The binder covered a largely helical surface of a ribosomal protein L7Ae family protein from Clostridia, where nonpolar side chains lay among acidic and basic ones.

Target sequence: MNEKILSFLGLARRAGRLSLGFDPAVDAMIHGRSRLLLLCNDLSERSRSKILKIVERTKTETISLNISMNEVGMAIGKTSGIISVDDEGFAKKLVMLCNDMTGGN

The starting design was a helical minibinder of 72 residues: SVIKKAKIALTLLEILEKNPDPDLFKLAQRNMKIVIKALKEGKVTPEVERIADEALEKYEKLKKIYEAMENN

Folding the sequences together gives this model.
Amino acid sequence: MNEKILSFLGLARRAGRLSLGFDPAVDAMIHGRSRLLLLCNDLSERSRSKILKIVERTKTETISLNISMNEVGMAIGKTSGIISVDDEGFAKKLVMLCNDMTGGN
Amino acid sequence: SVIKKAKIALTLLEILEKNPDPDLFKLAQRNMKIVIKALKEGKVTPEVERIADEALEKYEKLKKIYEAMENN
Repeated sequence: MNEKILSFLGLARRAGRLSLGFDPAVDAMIHGRSRLLLLCNDLSERSRSKILKIVERTKTETISLNISMNEVGMAIGKTSGIISVDDEGFAKKLVMLCNDMTGGN
Repeated sequence: SVIKKAKIALTLLEILEKNPDPDLFKLAQRNMKIVIKALKEGKVTPEVERIADEALEKYEKLKKIYEAMENN
């Protein structure tokens, strides 16, 4: 089930539509490029707390993935616990994929 | 670019005025060092200078607070 999300992240990475890691994600959010922020399930509580303070200021849509940093690293070639999706089309598709995995309500 | 660094620094410093965080302060400080260097060299537009001056004012206040914390 995570395979669809990871495969699509790979596509978004190849299209140049991801900002990976804390500093690039902060840059993207503050400058209005970020459309969706994804946080891996094993992101430290310290890092999560820091990025969420910026999310609160910027109002960036944020999803906590049930996917590890290692799984992301294997799919996109760079281990990262914080992923900014900098394209509305890719972001909408990823939101849909994440909602489908929860079984929908 | 220096304007991007100044905007990042100012935004982080504004967050830090309400939400103390030593690690976010270090990030703001890294960006401010680049901004301060550019100001000293005089290679900034008036827009960059206005943003940088606001950020610098906040930075110097918070720097004093964080230095006092470390010395206690």

All structures were generated by a model, and all effects on binding were predicted from them rather than measured. Each variant was made from the incumbent, the best design up to that point.

The first variant changed L to Y at position 27, in the binder's second helix, and was predicted to bind better. The starting design could not be placed reliably on the target, whereas Y27 now rested against target F22 and D23. An aromatic ring may have offered F22 a broader partner than leucine did. This variant became the incumbent.

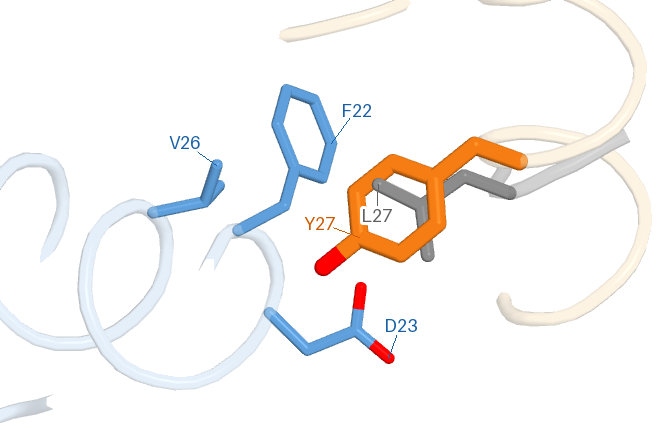
L to Y at position 27, with the old side chain in gray, the new one in orange, and target F22, D23 and V26 in blue. Only one of the repeated predictions is pictured each time, with dashes for its possible hydrogen bonds; the text counts only contacts that most of the models share.

With T to Q at position 11, in the first helix, predicted affinity was far lower. T11 had lain against target I30 and R57, and the variant had no dependable binding mode. The longer, more polar glutamine probably fitted poorly where a compact side chain had sat. T11 was retained.

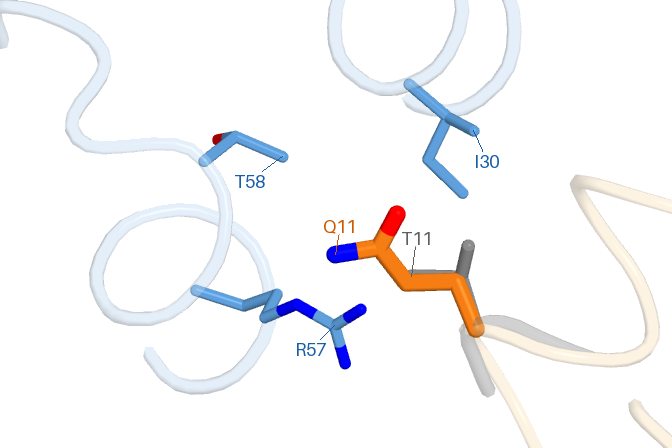
T to Q at position 11, laid onto the incumbent's pose beside target I30, R57 and T58.

Changing I to S at position 8, also in the first helix, was predicted to destabilize the complex greatly. I8 had packed against target D27, I30 and H31, and with serine the model found no convincing placement. A small hydroxyl side chain presumably could not replace that nonpolar bulk, and the mutation was dropped.

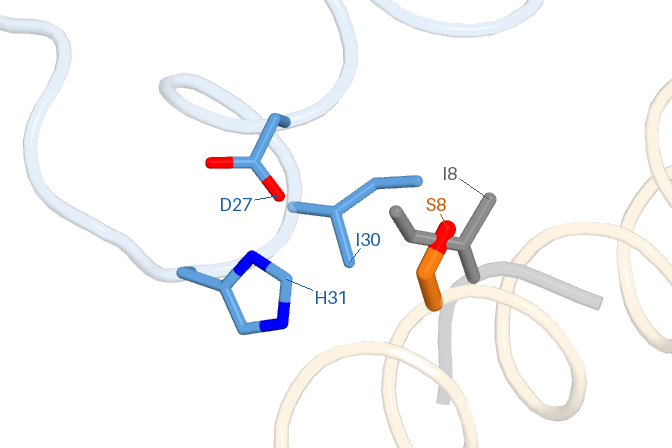
I to S at position 8, with target D27, I30 and H31.

The neighboring mutation, K to N at position 7, gave a far higher predicted affinity. K7 had only grazed target I30 and H31, while N7 lay against H31 and formed a hydrogen bond with it. The short amide seemed better matched to the nearby histidine than a long, flexible lysine. N7 joined Y27 in the incumbent.

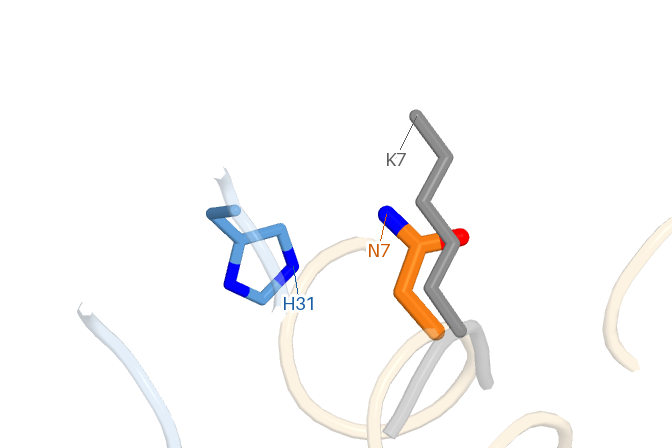
K to N at position 7, with target H31.

Y to F at position 27 left predicted affinity about the same. Both rings contacted target F22, D23 and V26, but phenylalanine lacked the hydroxyl for tyrosine's hydrogen bond to target D23. This suggested that ring packing mattered more than that bond. The incumbent kept Y27.

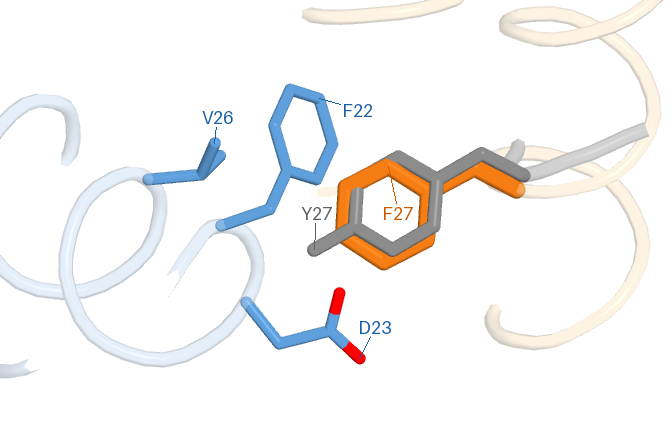
Y to F at position 27, with target F22, D23 and V26.

A variant combining K to R at position 4 with E to A at position 14 was predicted to bind far worse. In the incumbent's first helix, K4 touched target H31 close to the like charge of target R33, and E14 formed a salt bridge with target R57. The variant's placement was uncertain. Removing the acid, bringing a bulkier cation near R33, or both could have been responsible. Neither mutation was kept.

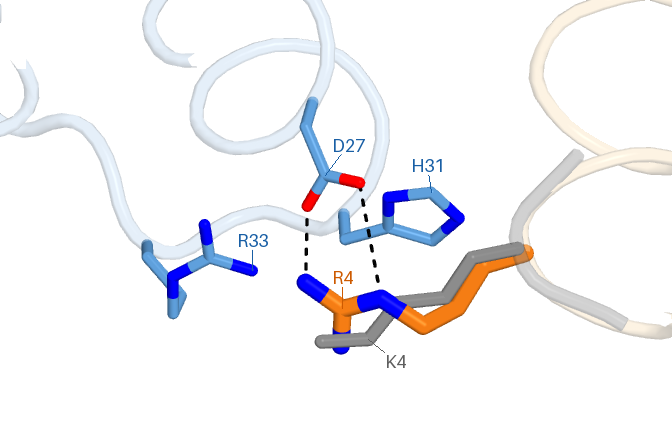
K to R at position 4, with target D27, H31 and R33.

Predicted affinity was also far lower after I to L at position 15, in the first helix. I15 had nestled against target K53, I54 and R57, but the leucine variant could not be positioned with confidence. Since the two side chains were equal in size and similarly nonpolar, the site appeared sensitive to where the chain branched. I15 stayed.

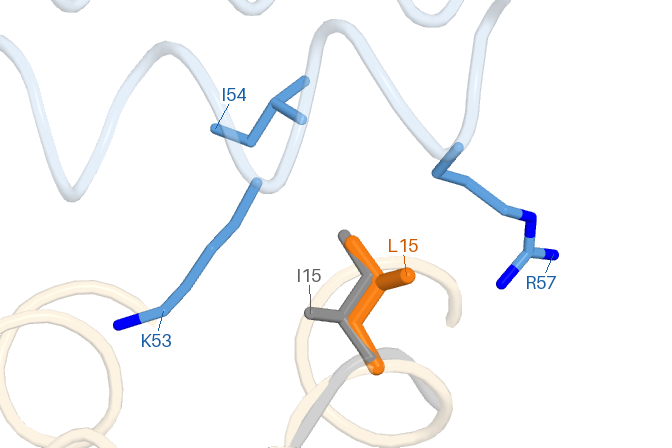
I to L at position 15, laid onto the incumbent's pose beside target K53, I54 and R57.

Together, I to V at position 8 and E to H at position 14 were predicted to destabilize the complex severely. V8 still reached target I30 but no longer D27 or H31, and H14 touched target R57 without the former salt bridge. The hydrogen bond from binder Y27 to target D23 also disappeared. Reduced packing and lost charge pairing were both plausible causes, and the pair was discarded without separating them.

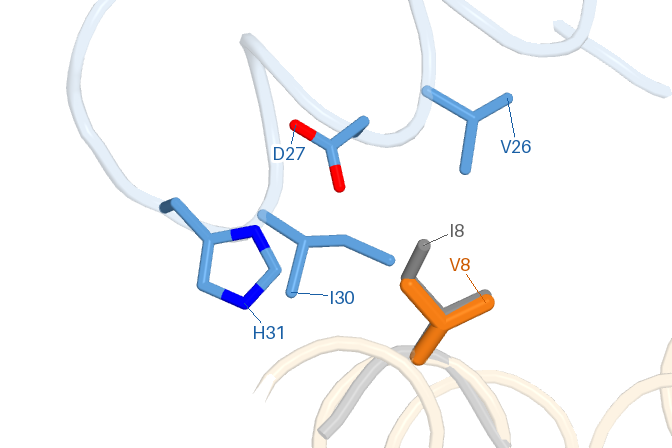
I to V at position 8, with target V26, D27, I30 and H31.

The variant with L to V at position 16, in the first helix, was predicted to bind better. Neither side chain touched the target consistently. Elsewhere, binder L24 gained contact with target K53, while Y27 lost its hydrogen bond to target D23. A small adjustment of the binder's helices was possible, but the contacts did not clearly explain the gain. V16 was carried forward.

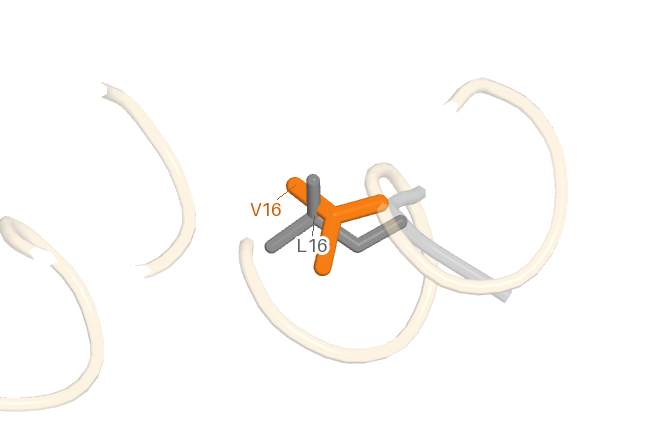
L to V at position 16, with no target residue near enough to draw.

N to D at position 19 and E to R at position 49, made together, were predicted to stabilize the complex. In the loop after the first helix, N19 had already touched target K53, and D19 added a salt bridge to it. Binder I15 also regained contact with K53, and binder D23 gained a salt bridge with target K50. Position 49, in the third helix, had no persistent target contact before or after. Charge pairing at the loop was the more visible explanation, though neither mutation was tested alone. Both entered the incumbent.

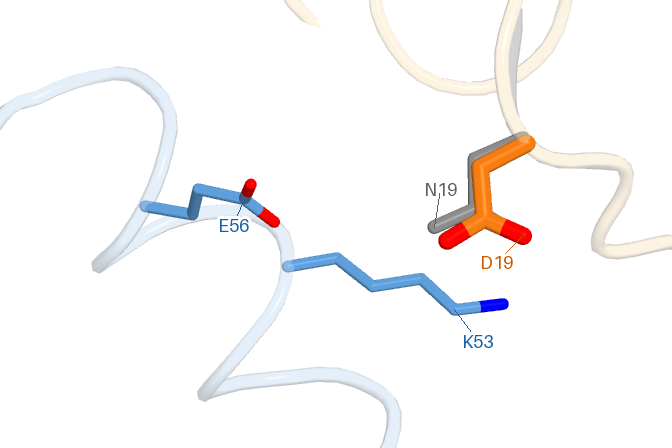
N to D at position 19, with target K53 and E56.

N to L at position 7 lowered predicted affinity. N7 had packed against target H31, whereas L7 only brushed I30 and H31. A new backbone hydrogen bond between binder K4 and target H31 apparently did not compensate. Like lysine before it, leucine seemed to fit the histidine less well than the small amide, so N7 remained.

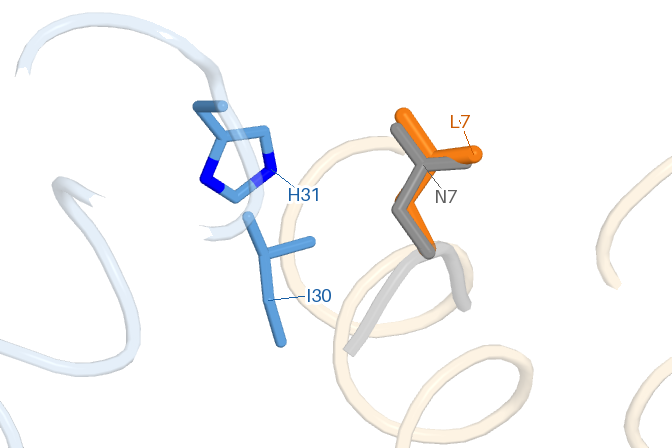
N to L at position 7, with target I30 and H31.

With I to Q at position 8, the design was predicted to bind far worse. Q8 kept contact with target H31 but lost D27 and I30. Along the binder, N7 left target H31, L12 shifted from target I54 to I30, and L24 left target K50, although K4 gained a backbone hydrogen bond to H31. The polar side chain appeared to disturb the seating of both helices. The incumbent kept I8.

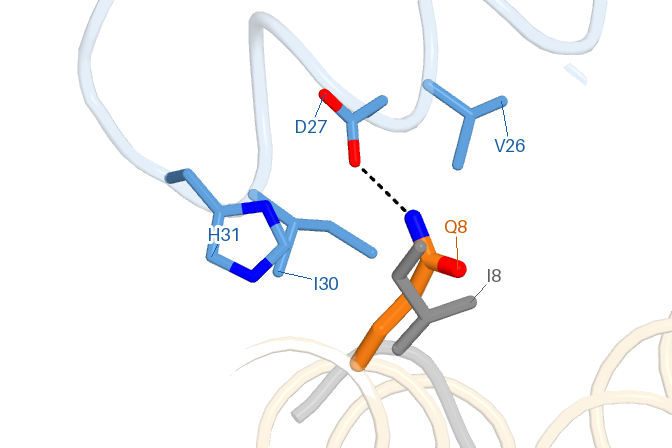
I to Q at position 8, with target V26, D27, I30 and H31.

Predicted affinity was essentially unchanged by I to E at position 36, in the second helix. Neither residue made lasting contact with the target, which probably explained why such a large chemical change was tolerated. It was not adopted.

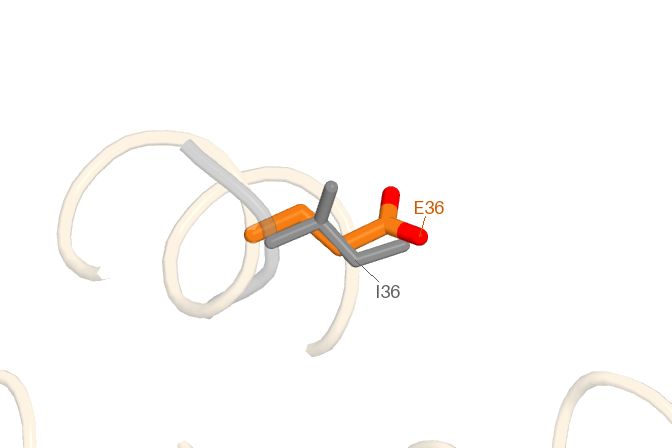
I to E at position 36, with no target residue within drawing range.

A variant with L to M at position 12, in the first helix, was predicted to bind about as well as the incumbent. Methionine lay against target I54 as leucine had, suggesting that either nonpolar chain could serve. The salt bridge from binder D23 to target K50 and the contact of binder L24 with target F22 were lost at no evident net cost. L12 was retained.

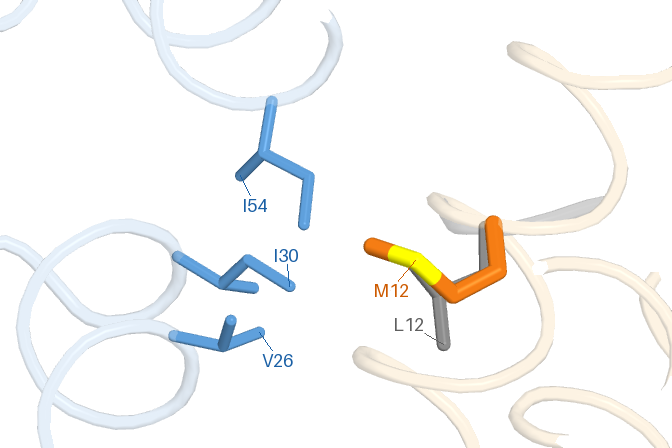
L to M at position 12, with target V26, I30 and I54.

Changing Y to H at position 27 made predicted affinity far lower. H27 touched target F22 and D23 and hydrogen-bonded to the latter, but no longer reached V26. The first helix's contacts shifted too: K4 moved from target H31 and R33 to D27, K5 formed a salt bridge with target D23, and I8 gained target D23 while losing I30. The smaller, more polar ring seemed unable to supply the packing shared by tyrosine and phenylalanine. Y27 stayed.

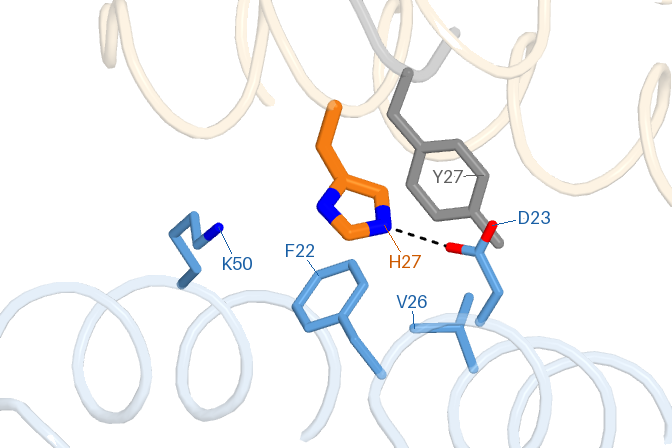
Y to H at position 27, with target F22, D23, V26 and K50.

The combination of D to N at position 19 and D to T at position 23 was predicted to destabilize the complex greatly. Binder D19 had paired with target K53, and binder D23, in the second helix, with target R46 and K50. Without these acids, no reliable binding mode emerged. Lost charge complementarity was the likely cause, though each mutation's share was unknown. Both aspartates were kept.

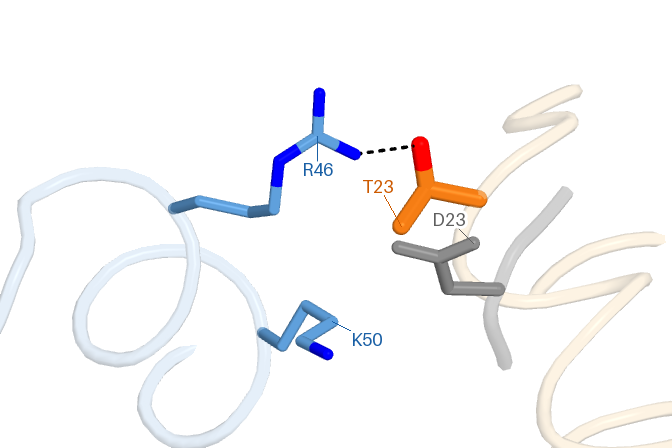
D to T at binder position 23, with target R46 and K50.

On its own, D to N at position 23 gave a variant predicted to bind worse. The salt bridges to target R46 and K50 gave way to glancing contacts. Binder I15 also lost target K53 and L24 lost target F22, while Y27 regained its hydrogen bond to target D23. Because asparagine nearly preserved aspartate's shape, the result pointed to the negative charge as the useful feature. The mutation was dropped.

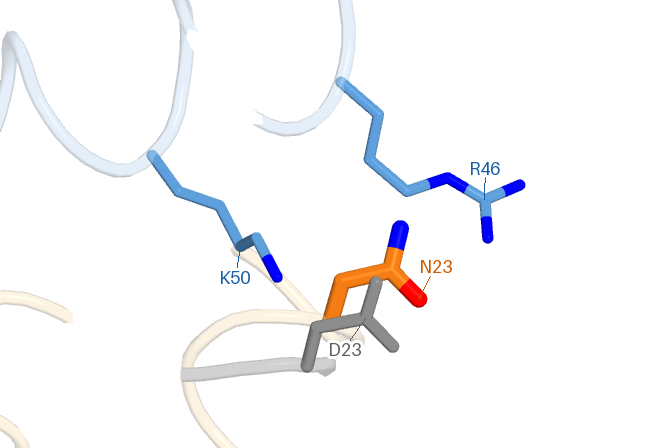
D to N at binder position 23, with target R46 and K50.

The best design overall carried K to N at position 7, L to V at position 16, N to D at position 19, L to Y at position 27 and E to R at position 49. It was predicted to bind far better than the start, and its interface was modelled with confidence.

Final sequence: SVIKKANIALTLLEIVEKDPDPDLFKYAQRNMKIVIKALKEGKVTPEVRRIADEALEKYEKLKKIYEAMENN

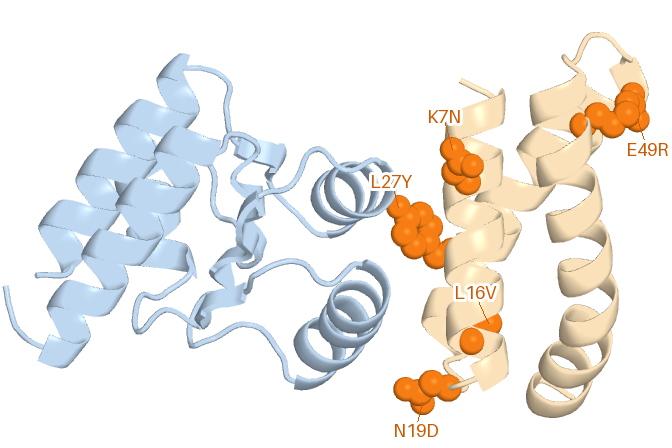
The final complex, with the target in pale blue, the binder in pale orange, and side chains that differ from the start as orange spheres.

The predictions favored a closely fitted first helix, with I8 against target D27, I30 and H31, T11 against I30 and R57, and I15 against K53, I54 and R57. Asparagine was preferred at position 7 beside target H31, and either leucine or methionine served at position 12 against target I54. On the second helix, position 27 did best with tyrosine or phenylalanine spanning target F22, D23 and V26, and its hydrogen bond appeared dispensable. Valine was favored at position 16, outside the direct contacts.

Around this packing, the predictions favored acids facing the target's basic residues, most clearly binder D23 opposite R46 and K50. The final model also paired binder D19 and D21 with target K53, binder E14 with target R57, and binder R30 with target D23, though their individual contributions were not isolated. The changes to avoid were smaller or polar residues at position 8, glutamine at 11, leucine at 15, histidine at 27, and removal of the acids facing the basic patch.